# Mutating a nanobody against a Campylobacter beta-lactamase

An asparagine flanked by acidic side chains marks this largely helical site on a Campylobacter beta-lactamase, the target of a 125-residue nanobody.

Target: MKKIVFLALILSLASGFDIDDYDRGNEALNAGDYATAYEIFYDGCEQKDVLSCEALGDMFVNEEINEQMDSDLKKHSNIELGVSYFMKSCDLGYQNACDDVMSLKDDLNITLPSGVYENAKARYDELFEEFKEQEANKTVEEEESKAKK

Starting nanobody: QVQLVESGGGSVQAGGSLRLSCAASGQKLRPKNMGWFRQAPGKEREGVAALLGSPGIAYYADSVKGRFTVSLDNAKNTVYLQMNSLKPEDTALYYCAASQRGYTIEFFLKNAEYWGQGTQVTVSA

Co-folded model of the target and the binder:
């Protein structure tokens, strides 16, 4: 039964993980179908989808995953796993996930492992500078486009 | 859980400006997406502008691009909507909305979880 359902989901994802797959994960999550949401976001995160890695981190922090879904909970806390997935997303280039790590300390006063906050902040700052550079380049391209008209 | 309070609505003549504010409170973690919607009488509610993430990519409906600007004050958990060059068709009840999850723009527009009570904007010809 579960294998047939999982195979059907894999067949629908045969073209790789994309934004429609991510949205299906959020639909499952909003319906309270945490097992389906977990499987979709886990698959997306394994394929380096930064949104899925962040979503998986959120599911751990919100205690929406149990030991049957992910046996790592036998050895690690929800917060430890949540931070691990946020940092994976952050390292892959999603600055919102870097902010998620910092917010655990800044907003919730959660103690993070040594160096984790500083690593998240450094990565956040690096990505923010890249974002500013991309926005400046869009402005130059728009001005050049207008000049050619 | 999350409370959203809008302010800054009112009446203005066409060509005028207004600035809306939406303060989020009661949430341990700040919302990941915040945005503005509007509903004119007899019409369905529509998305106007949103900030997705931090520092955030701004989304704008085509009808407001170049006239409206959304921005965030992280220190106050407050999102703003600067509305310039207002037109009578901008008359509507404006709502702030938010999500705790990192939604895509299309998903956020259909699935935002937290809503303010709305603030009226009226633009006279």
């Amino acid at each position: 039964m579960k294998k047939i359902v999982f195979l059907a989901l894999i067949l629908s994802l045969a073209s790789g993980f994309d934004i429609d797959d991510y949205d299906r994960g959020n639909e499952a999550l909003n319906a309270g179908d945490y097992a389906t949401a977990y499987e979709i976001f886990y698959d997306g995160c394994e394929q380096k989808d930064v949104l899925s890695c962040e979503a998986l981190g959120d599911m751990f922090v919100n205690e929406e995953i149990n030991e049957q879904m992910d046996s790592d909970l036998k050895k690690h806390s929800n917060i430890e796993l949540g931070v691990s997935y946020f940092m994976k997303s952050c390292d892959l280039g999603y600055q919102n996930a870097c902010d998620d790590v910092m917010s655990l300390k800044d907003d919730l006063n959660i103690t993070l492992p040594s160096g984790v906050y500083e690593n998240a902040k450094a990565r956040y700052d690096e990505l923010f500078e890249e974002f500013k550079e991309q926005e400046a380049n869009k402005t130059v391209e728009e001005e050049e486009s207008k000049a050619k008209k | 859980q999350v409370q959203l309070v809008e302010s800054g609505g009112g009446s203005v003549q066409a060509g005028g400006s207004l600035r809306l504010s939406c303060a989020a409170s009661g949430q341990k973690l700040r919302p990941k997406n915040m945005g503005w919607f509007r509903q004119a009488p007899g019409k369905e509610r529509e998305g106007v502008a949103a900030l997705l993430g931090s520092p955030g990519i701004a989304y704008y409906a085509d009808s407001v691009k170049g006239r409206f600007t959304v921005s965030l004050d992280n220190a106050k958990n407050t999102v703003y909507l600067q509305m310039n060059s207002l037109k009578p068709e901008d008359t509507a009840l404006y709502y702030c909305a938010a999500s705790q999850r990192g939604y895509t723009i299309e998903f956020f527009l259909k699935n935002a979880e937290y809503w303010g009570q709305g603030t009226q904007v009226t633009v006279s010809a």

All structures and binding outcomes here were computed, not measured. Numbering runs sequentially along each chain, without an antibody scheme.

Initially, the nanobody's CDR2 hydrogen-bonded to that asparagine, target Asn96, while CDR1 supplied salt bridges and CDR3 lay along target residues Ile19 to Asn30. Each mutant was built from and compared with the current lead, and its mutations were kept only where stated.

## Threonine in place of Lys32, tyrosine in place of Ser54, asparagine in place of Arg101

Predicted binding was far worse than the starting design's, with no reliable pose. Lys32 had paired with target Glu54, Asp58 and Asp100, and Arg101 with Glu64, so losing two positive charges probably hurt.

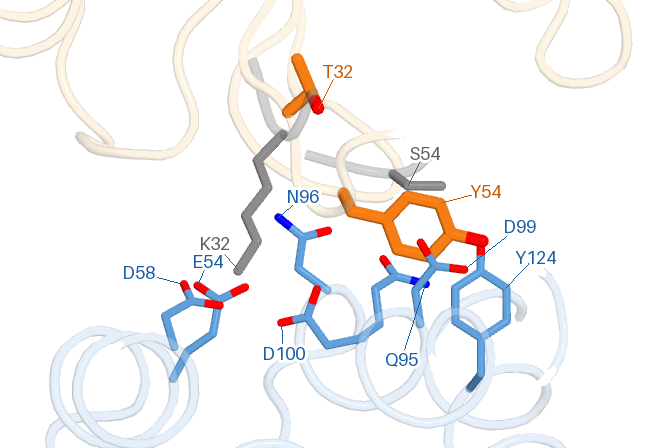
Tyrosine in place of Ser54 and threonine in place of Lys32 are overlaid on the earlier pose near target Glu54 and Asn96 (old side chains gray, new orange, target blue). The close-ups each come from a single predicted structure, whose polar contacts are dashed; the text counts only contacts that most of the models share.

## Tyrosine in place of Arg101, threonine in place of Tyr103

This pair left a much weaker predicted binder that could not be placed confidently. Tyrosine cannot reproduce arginine's salt bridge to target Glu64, and threonine may be too short to inherit Tyr103's contacts with target Asn26 and Asn30.

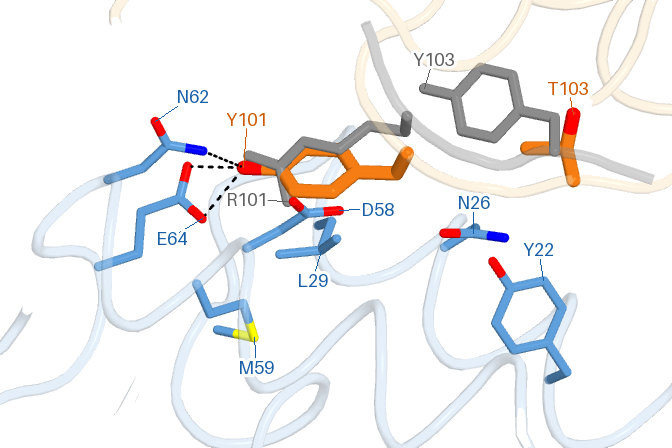
Tyrosine in place of Arg101 and threonine in place of Tyr103 appear with target Asn26 and Glu64.

## Threonine in place of Ile57, glycine in place of Tyr103, tryptophan in place of Phe107

The modelled complex showed severely impaired binding and no dependable pose. Ile57 had lacked steady contacts, whereas both rings had packed around target Asn26, making the CDR3 mutations the likelier cause.

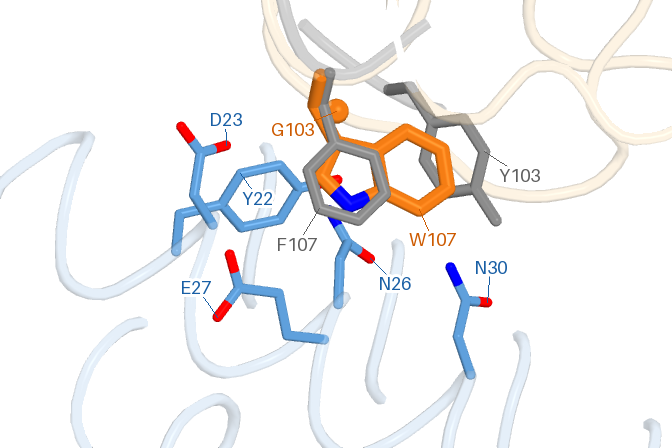
Tryptophan in place of Phe107 and glycine in place of Tyr103 appear with target Asn26 and Glu27.

## Tryptophan in place of Arg30, histidine in place of Arg101

Computed binding fell far below the current lead's, leaving the pose uncertain. The arginines had paired with target Asp99 and Glu64, and largely neutral rings presumably suited those carboxylates poorly.

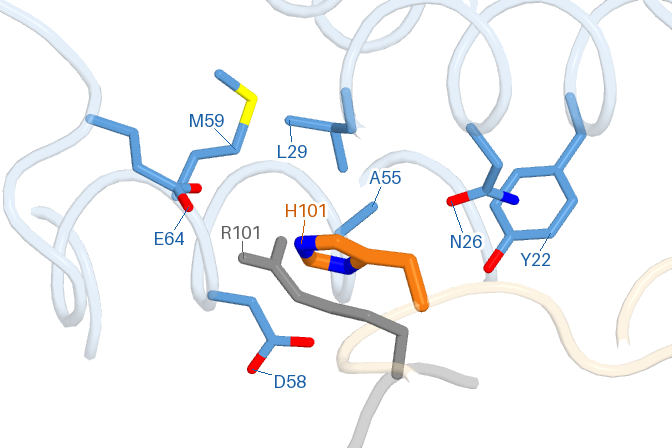
Histidine in place of Arg101 appears with target Leu29 and Glu64.

## Glutamate in place of Lys32, glutamine in place of Gly53, valine in place of Ile57

These mutations left a far weaker predicted binder without a settled pose. Reversing Lys32's charge beside three target carboxylates probably caused repulsion. Glutamine also added bulk where Gly53 had grazed target Asn96.

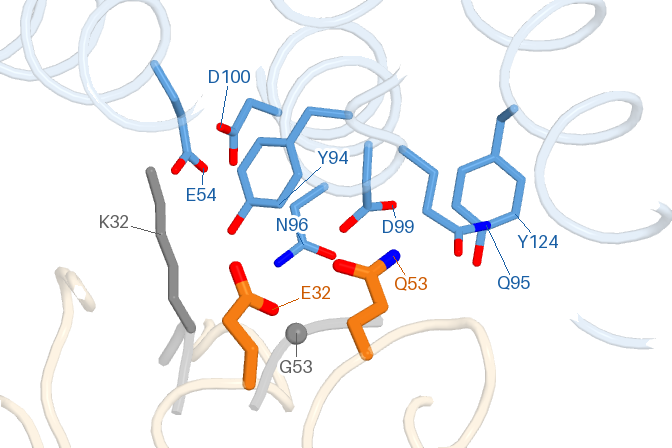
Glutamate in place of Lys32 and glutamine in place of Gly53 are overlaid on the earlier pose near target Glu54 and Asn96.

## Lysine in place of Arg30, asparagine in place of Thr104, leucine in place of Asn111

The complex showed greatly impaired binding in the prediction, with no trustworthy pose. Lysine kept the charge that had paired with target Asp99, so charge alone was apparently insufficient. Asparagine may have disrupted Thr104's packing against target Ile19 and Tyr22 and its hydrogen bond to Asp23.

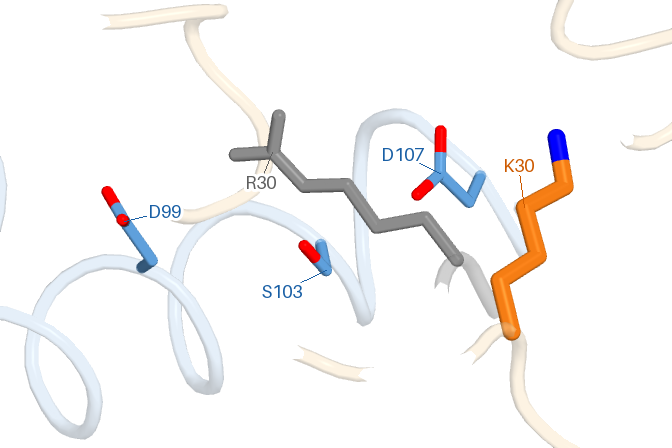
Lysine in place of Arg30 appears with target Asp99 and Asp107.

## Alanine in place of Ser54, proline in place of Arg101, leucine in place of Gly102

Expected binding was far worse than the current lead's, and placement was unreliable. Proline removed target Glu64's charged partner and, with leucine, may have distorted the backbone that had hydrogen-bonded to target Tyr22.

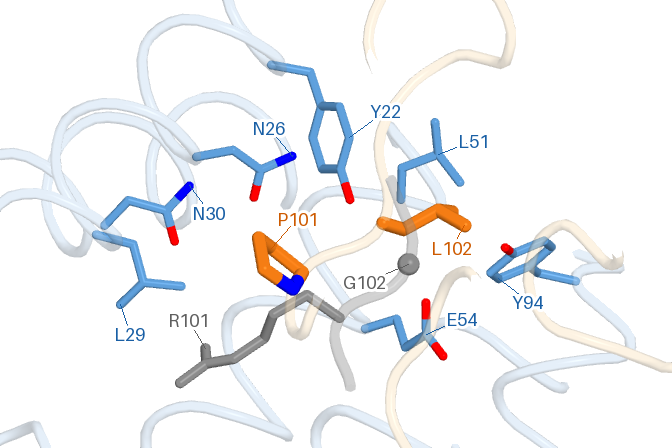
Proline in place of Arg101 and leucine in place of Gly102 appear with target Tyr22 and Asn26.

## Phenylalanine in place of Pro55, threonine in place of Gln100

This pair gave a stronger predicted binder, which became the current lead. Phe55 kept proline's contacts with target Gln95, Phe128 and Phe131 and added Tyr124 and Leu127. Neighboring Ser54 gained another hydrogen bond to target Asn96. Position 100 made no steady contact before or after, so fuller coverage of this hydrophobic patch seemed the likelier explanation.

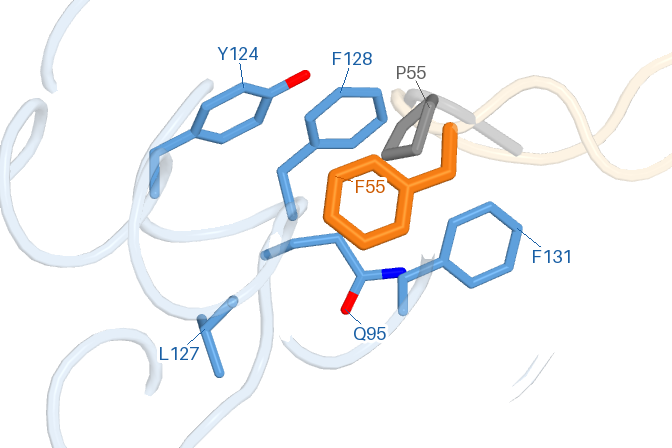
Phenylalanine in place of Pro55 appears with target Tyr124, Leu127, Phe128 and Phe131.

## Phenylalanine in place of Leu29, asparagine in place of Gly102, proline in place of Ala112

The modelled complex showed improved binding, and all three mutations were kept. Asn102 retained the backbone hydrogen bond to target Tyr22 and added bonds to Glu54 and Asn96, as suits an amide that can both donate and accept. Phe29 reached target Leu108, which the leucine no longer steadily touched, while Pro112 made no lasting contact. These gains apparently outweighed Lys32's lost salt bridges to target Glu54 and Asp58.

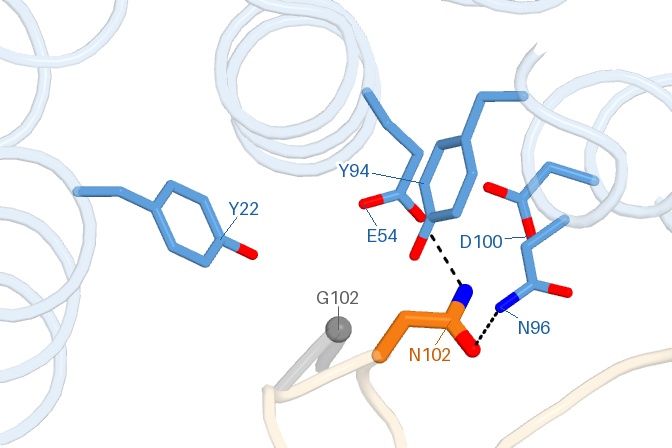
Asparagine in place of Gly102 appears with target Tyr22, Glu54 and Asn96.

## Tyrosine in place of Ser54, arginine in place of Tyr103, tryptophan in place of Phe107

Predicted binding was far worse than the current lead's. Tyr54 lost both of serine's hydrogen bonds to target Asn96, perhaps through its bulk, and Asn102 lost its backbone bond to target Tyr22. Arg103 hydrogen-bonded to target Asn26 and Asn30, and Trp107 still lay against that helix, but this evidently did not compensate.

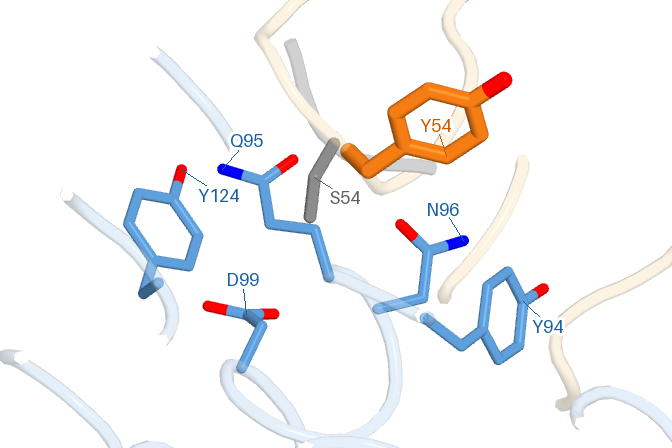
Tyrosine in place of Ser54 appears with target Asn96 and Tyr124.

## Leucine in place of Pro31, leucine in place of Ile105, serine in place of Glu106

These mutations produced a stronger computed binder and were carried forward. Glu106 had sat near target Asp23, so neutral serine plausibly relieved repulsion. Neither leucine made steady contact, but Phe29 gained packing against target Val61, Asn62 and Leu104, possibly because removing proline let CDR1 settle differently.

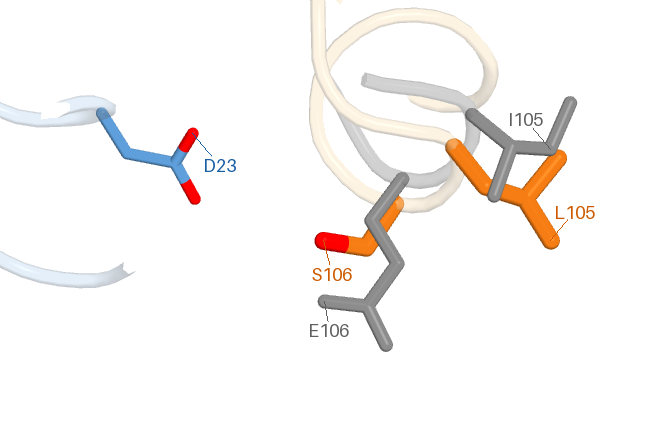
Serine in place of Glu106 and leucine in place of Ile105 appear with target Asp23.

## Isoleucine in place of Leu52, glutamine in place of Phe55, threonine in place of Asn102

The predicted complex showed impaired binding. Polar Gln55 lost the ring's hold on the hydrophobic patch, and Ile57 came away from target Phe131. Thr102 still bonded to target Glu54 but no longer to Asn96, which Leu52 had only brushed.

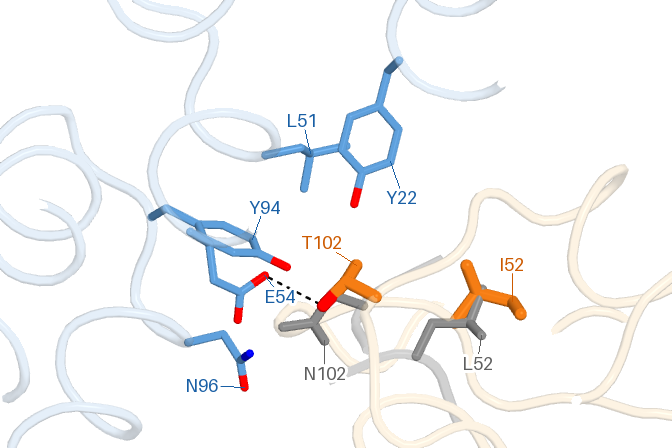
Threonine in place of Asn102 and isoleucine in place of Leu52 appear with target Glu54 and Asn96.

## Asparagine in place of Lys28 and Arg30, lysine in place of Phe55

Computed binding was far below the current lead's, with no credible pose. Arg30 had bridged target Asp99 and Asp107, which neutral asparagine cannot do, and a charged lysine probably suited the hydrophobic patch badly.

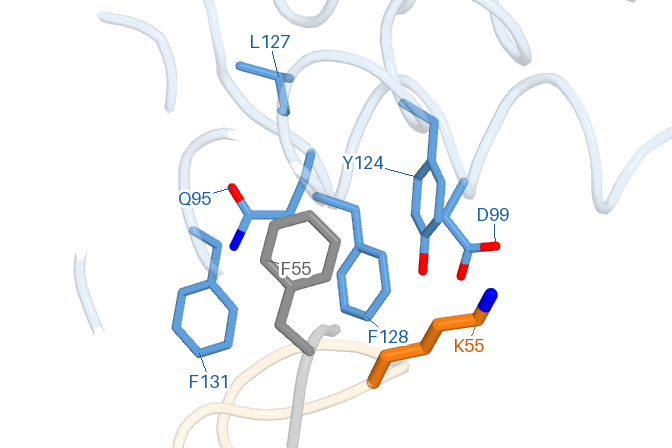
Lysine in place of Phe55 is overlaid on the earlier pose near target Phe128 and Phe131.

## Proline in place of Phe55, glycine in place of Asn102, tyrosine in place of Phe107

This set left a much weaker predicted binder. The two reversions gave up packing against target Tyr124 and Leu127 and hydrogen bonds to Glu54 and Asn96. Tyr107's new bond to target Asn30 apparently could not cover those losses.

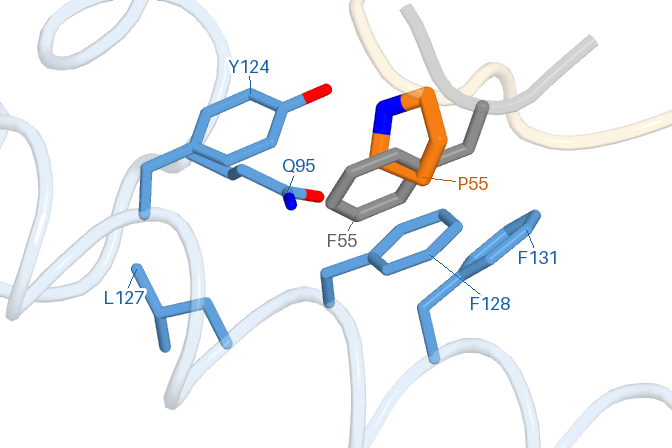
Proline in place of Phe55 appears with target Tyr124, Leu127 and Phe128.

## Tyrosine in place of Arg30 and Phe55, phenylalanine in place of Arg101

The modelled complex showed sharply impaired binding and an uncertain pose. Removing the arginines that had paired with target Asp99, Asp107 and Glu64 could explain this, so Tyr55 could not be judged separately.

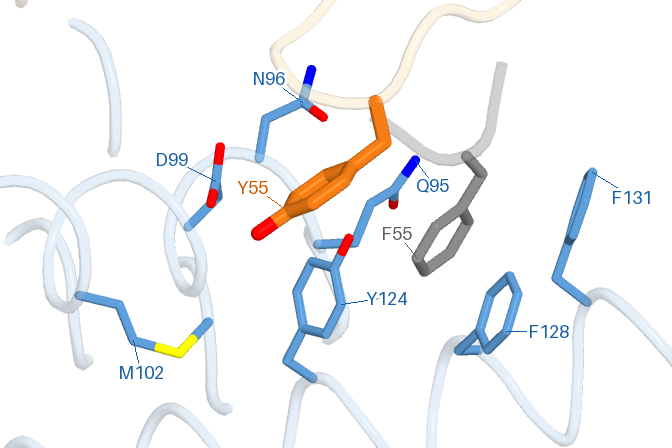
Tyrosine in place of Phe55 is overlaid on the earlier pose near target Tyr124 and Phe128.

## Asparagine in place of Lys32, proline in place of Phe55, histidine in place of Glu113

Expected binding was far worse than the current lead's, and the pose shifted. In the lead, Lys32 again bridged target Glu54, Asp58 and Asp100, whereas Asn32 merely grazed the surface. Pro55 had no steady contact, so two likely anchors went together. Glu113 had been peripheral.

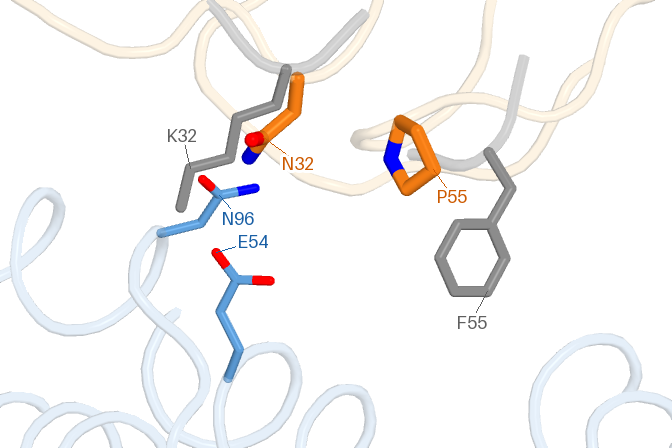
Proline in place of Phe55 and asparagine in place of Lys32 appear with target Glu54 and Asn96, the old binder overlaid on the new pose.

## Isoleucine in place of Phe29, histidine in place of Phe55, aspartate in place of Asn102

These mutations left a far weaker computed binder. Ile29 only skimmed the target, and His55 retained just target Gln95. Asp102 still formed hydrogen bonds but put a negative charge beside target Glu54, probably adding repulsion to the lost packing.

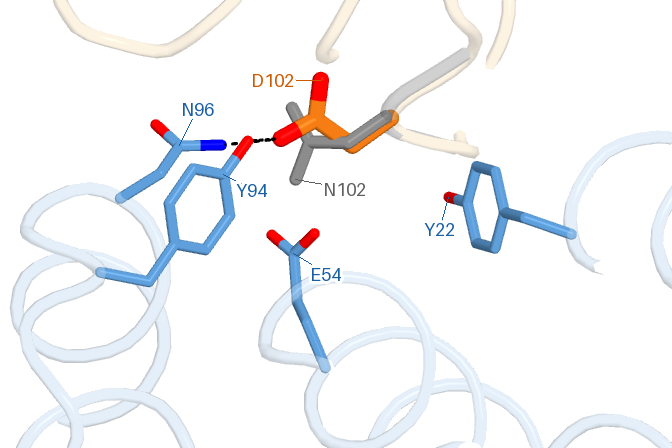
Aspartate in place of Asn102 appears with target Glu54, Tyr94 and Asn96.

## Leucine in place of Phe55, arginine in place of Ser106

The complex showed impaired predicted binding. Arg106 gained salt bridges to target Asp20 and Asp23, but Leu55 missed target Tyr124 and Leu127. The new ion pairs may have been worth less than the ring's broader coverage.

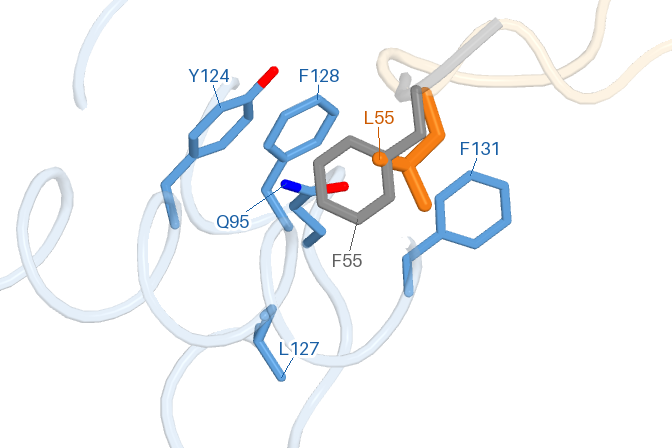
Leucine in place of Phe55 appears with target Tyr124, Leu127 and Phe131.

## What the predictions favored

The best design was the mutant that added Leu31, Leu105 and Ser106 to the earlier Phe55, Thr100, Phe29, Asn102 and Pro112. It had a confidently modelled interface and far better predicted binding than the start.

Final nanobody: QVQLVESGGGSVQAGGSLRLSCAASGQKFRLKNMGWFRQAPGKEREGVAALLGSFGIAYYADSVKGRFTVSLDNAKNTVYLQMNSLKPEDTALYYCAASTRNYTLSFFLKNPEYWGQGTQVTVSA

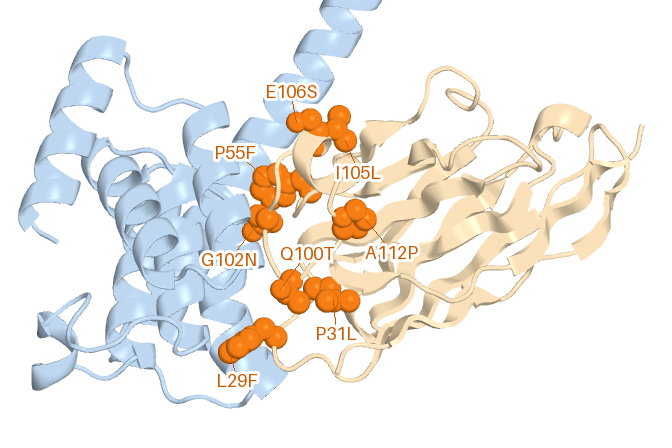
The final complex shows the target in pale blue, the nanobody in pale orange and mutated side chains as orange spheres.

The predictions favored positive side chains at nanobody positions 30, 32 and 101, facing the target's carboxylates. They favored phenylalanine at 55, covering the target patch from Tyr124 to Phe131, and at 29, against target Val61, Leu104 and Leu108. Compact, neutral Ser54 and Asn102 supplied hydrogen bonds around target Asn96, while Tyr103, Thr104 and Phe107 held the helix around target Asn26.

The changes to avoid appeared to be removing those positive charges, placing acids near target Asp23 or Glu54, enlarging Ser54, and making position 55 smaller or more polar. Every mutant combined mutations, so each single-position preference remained an inference.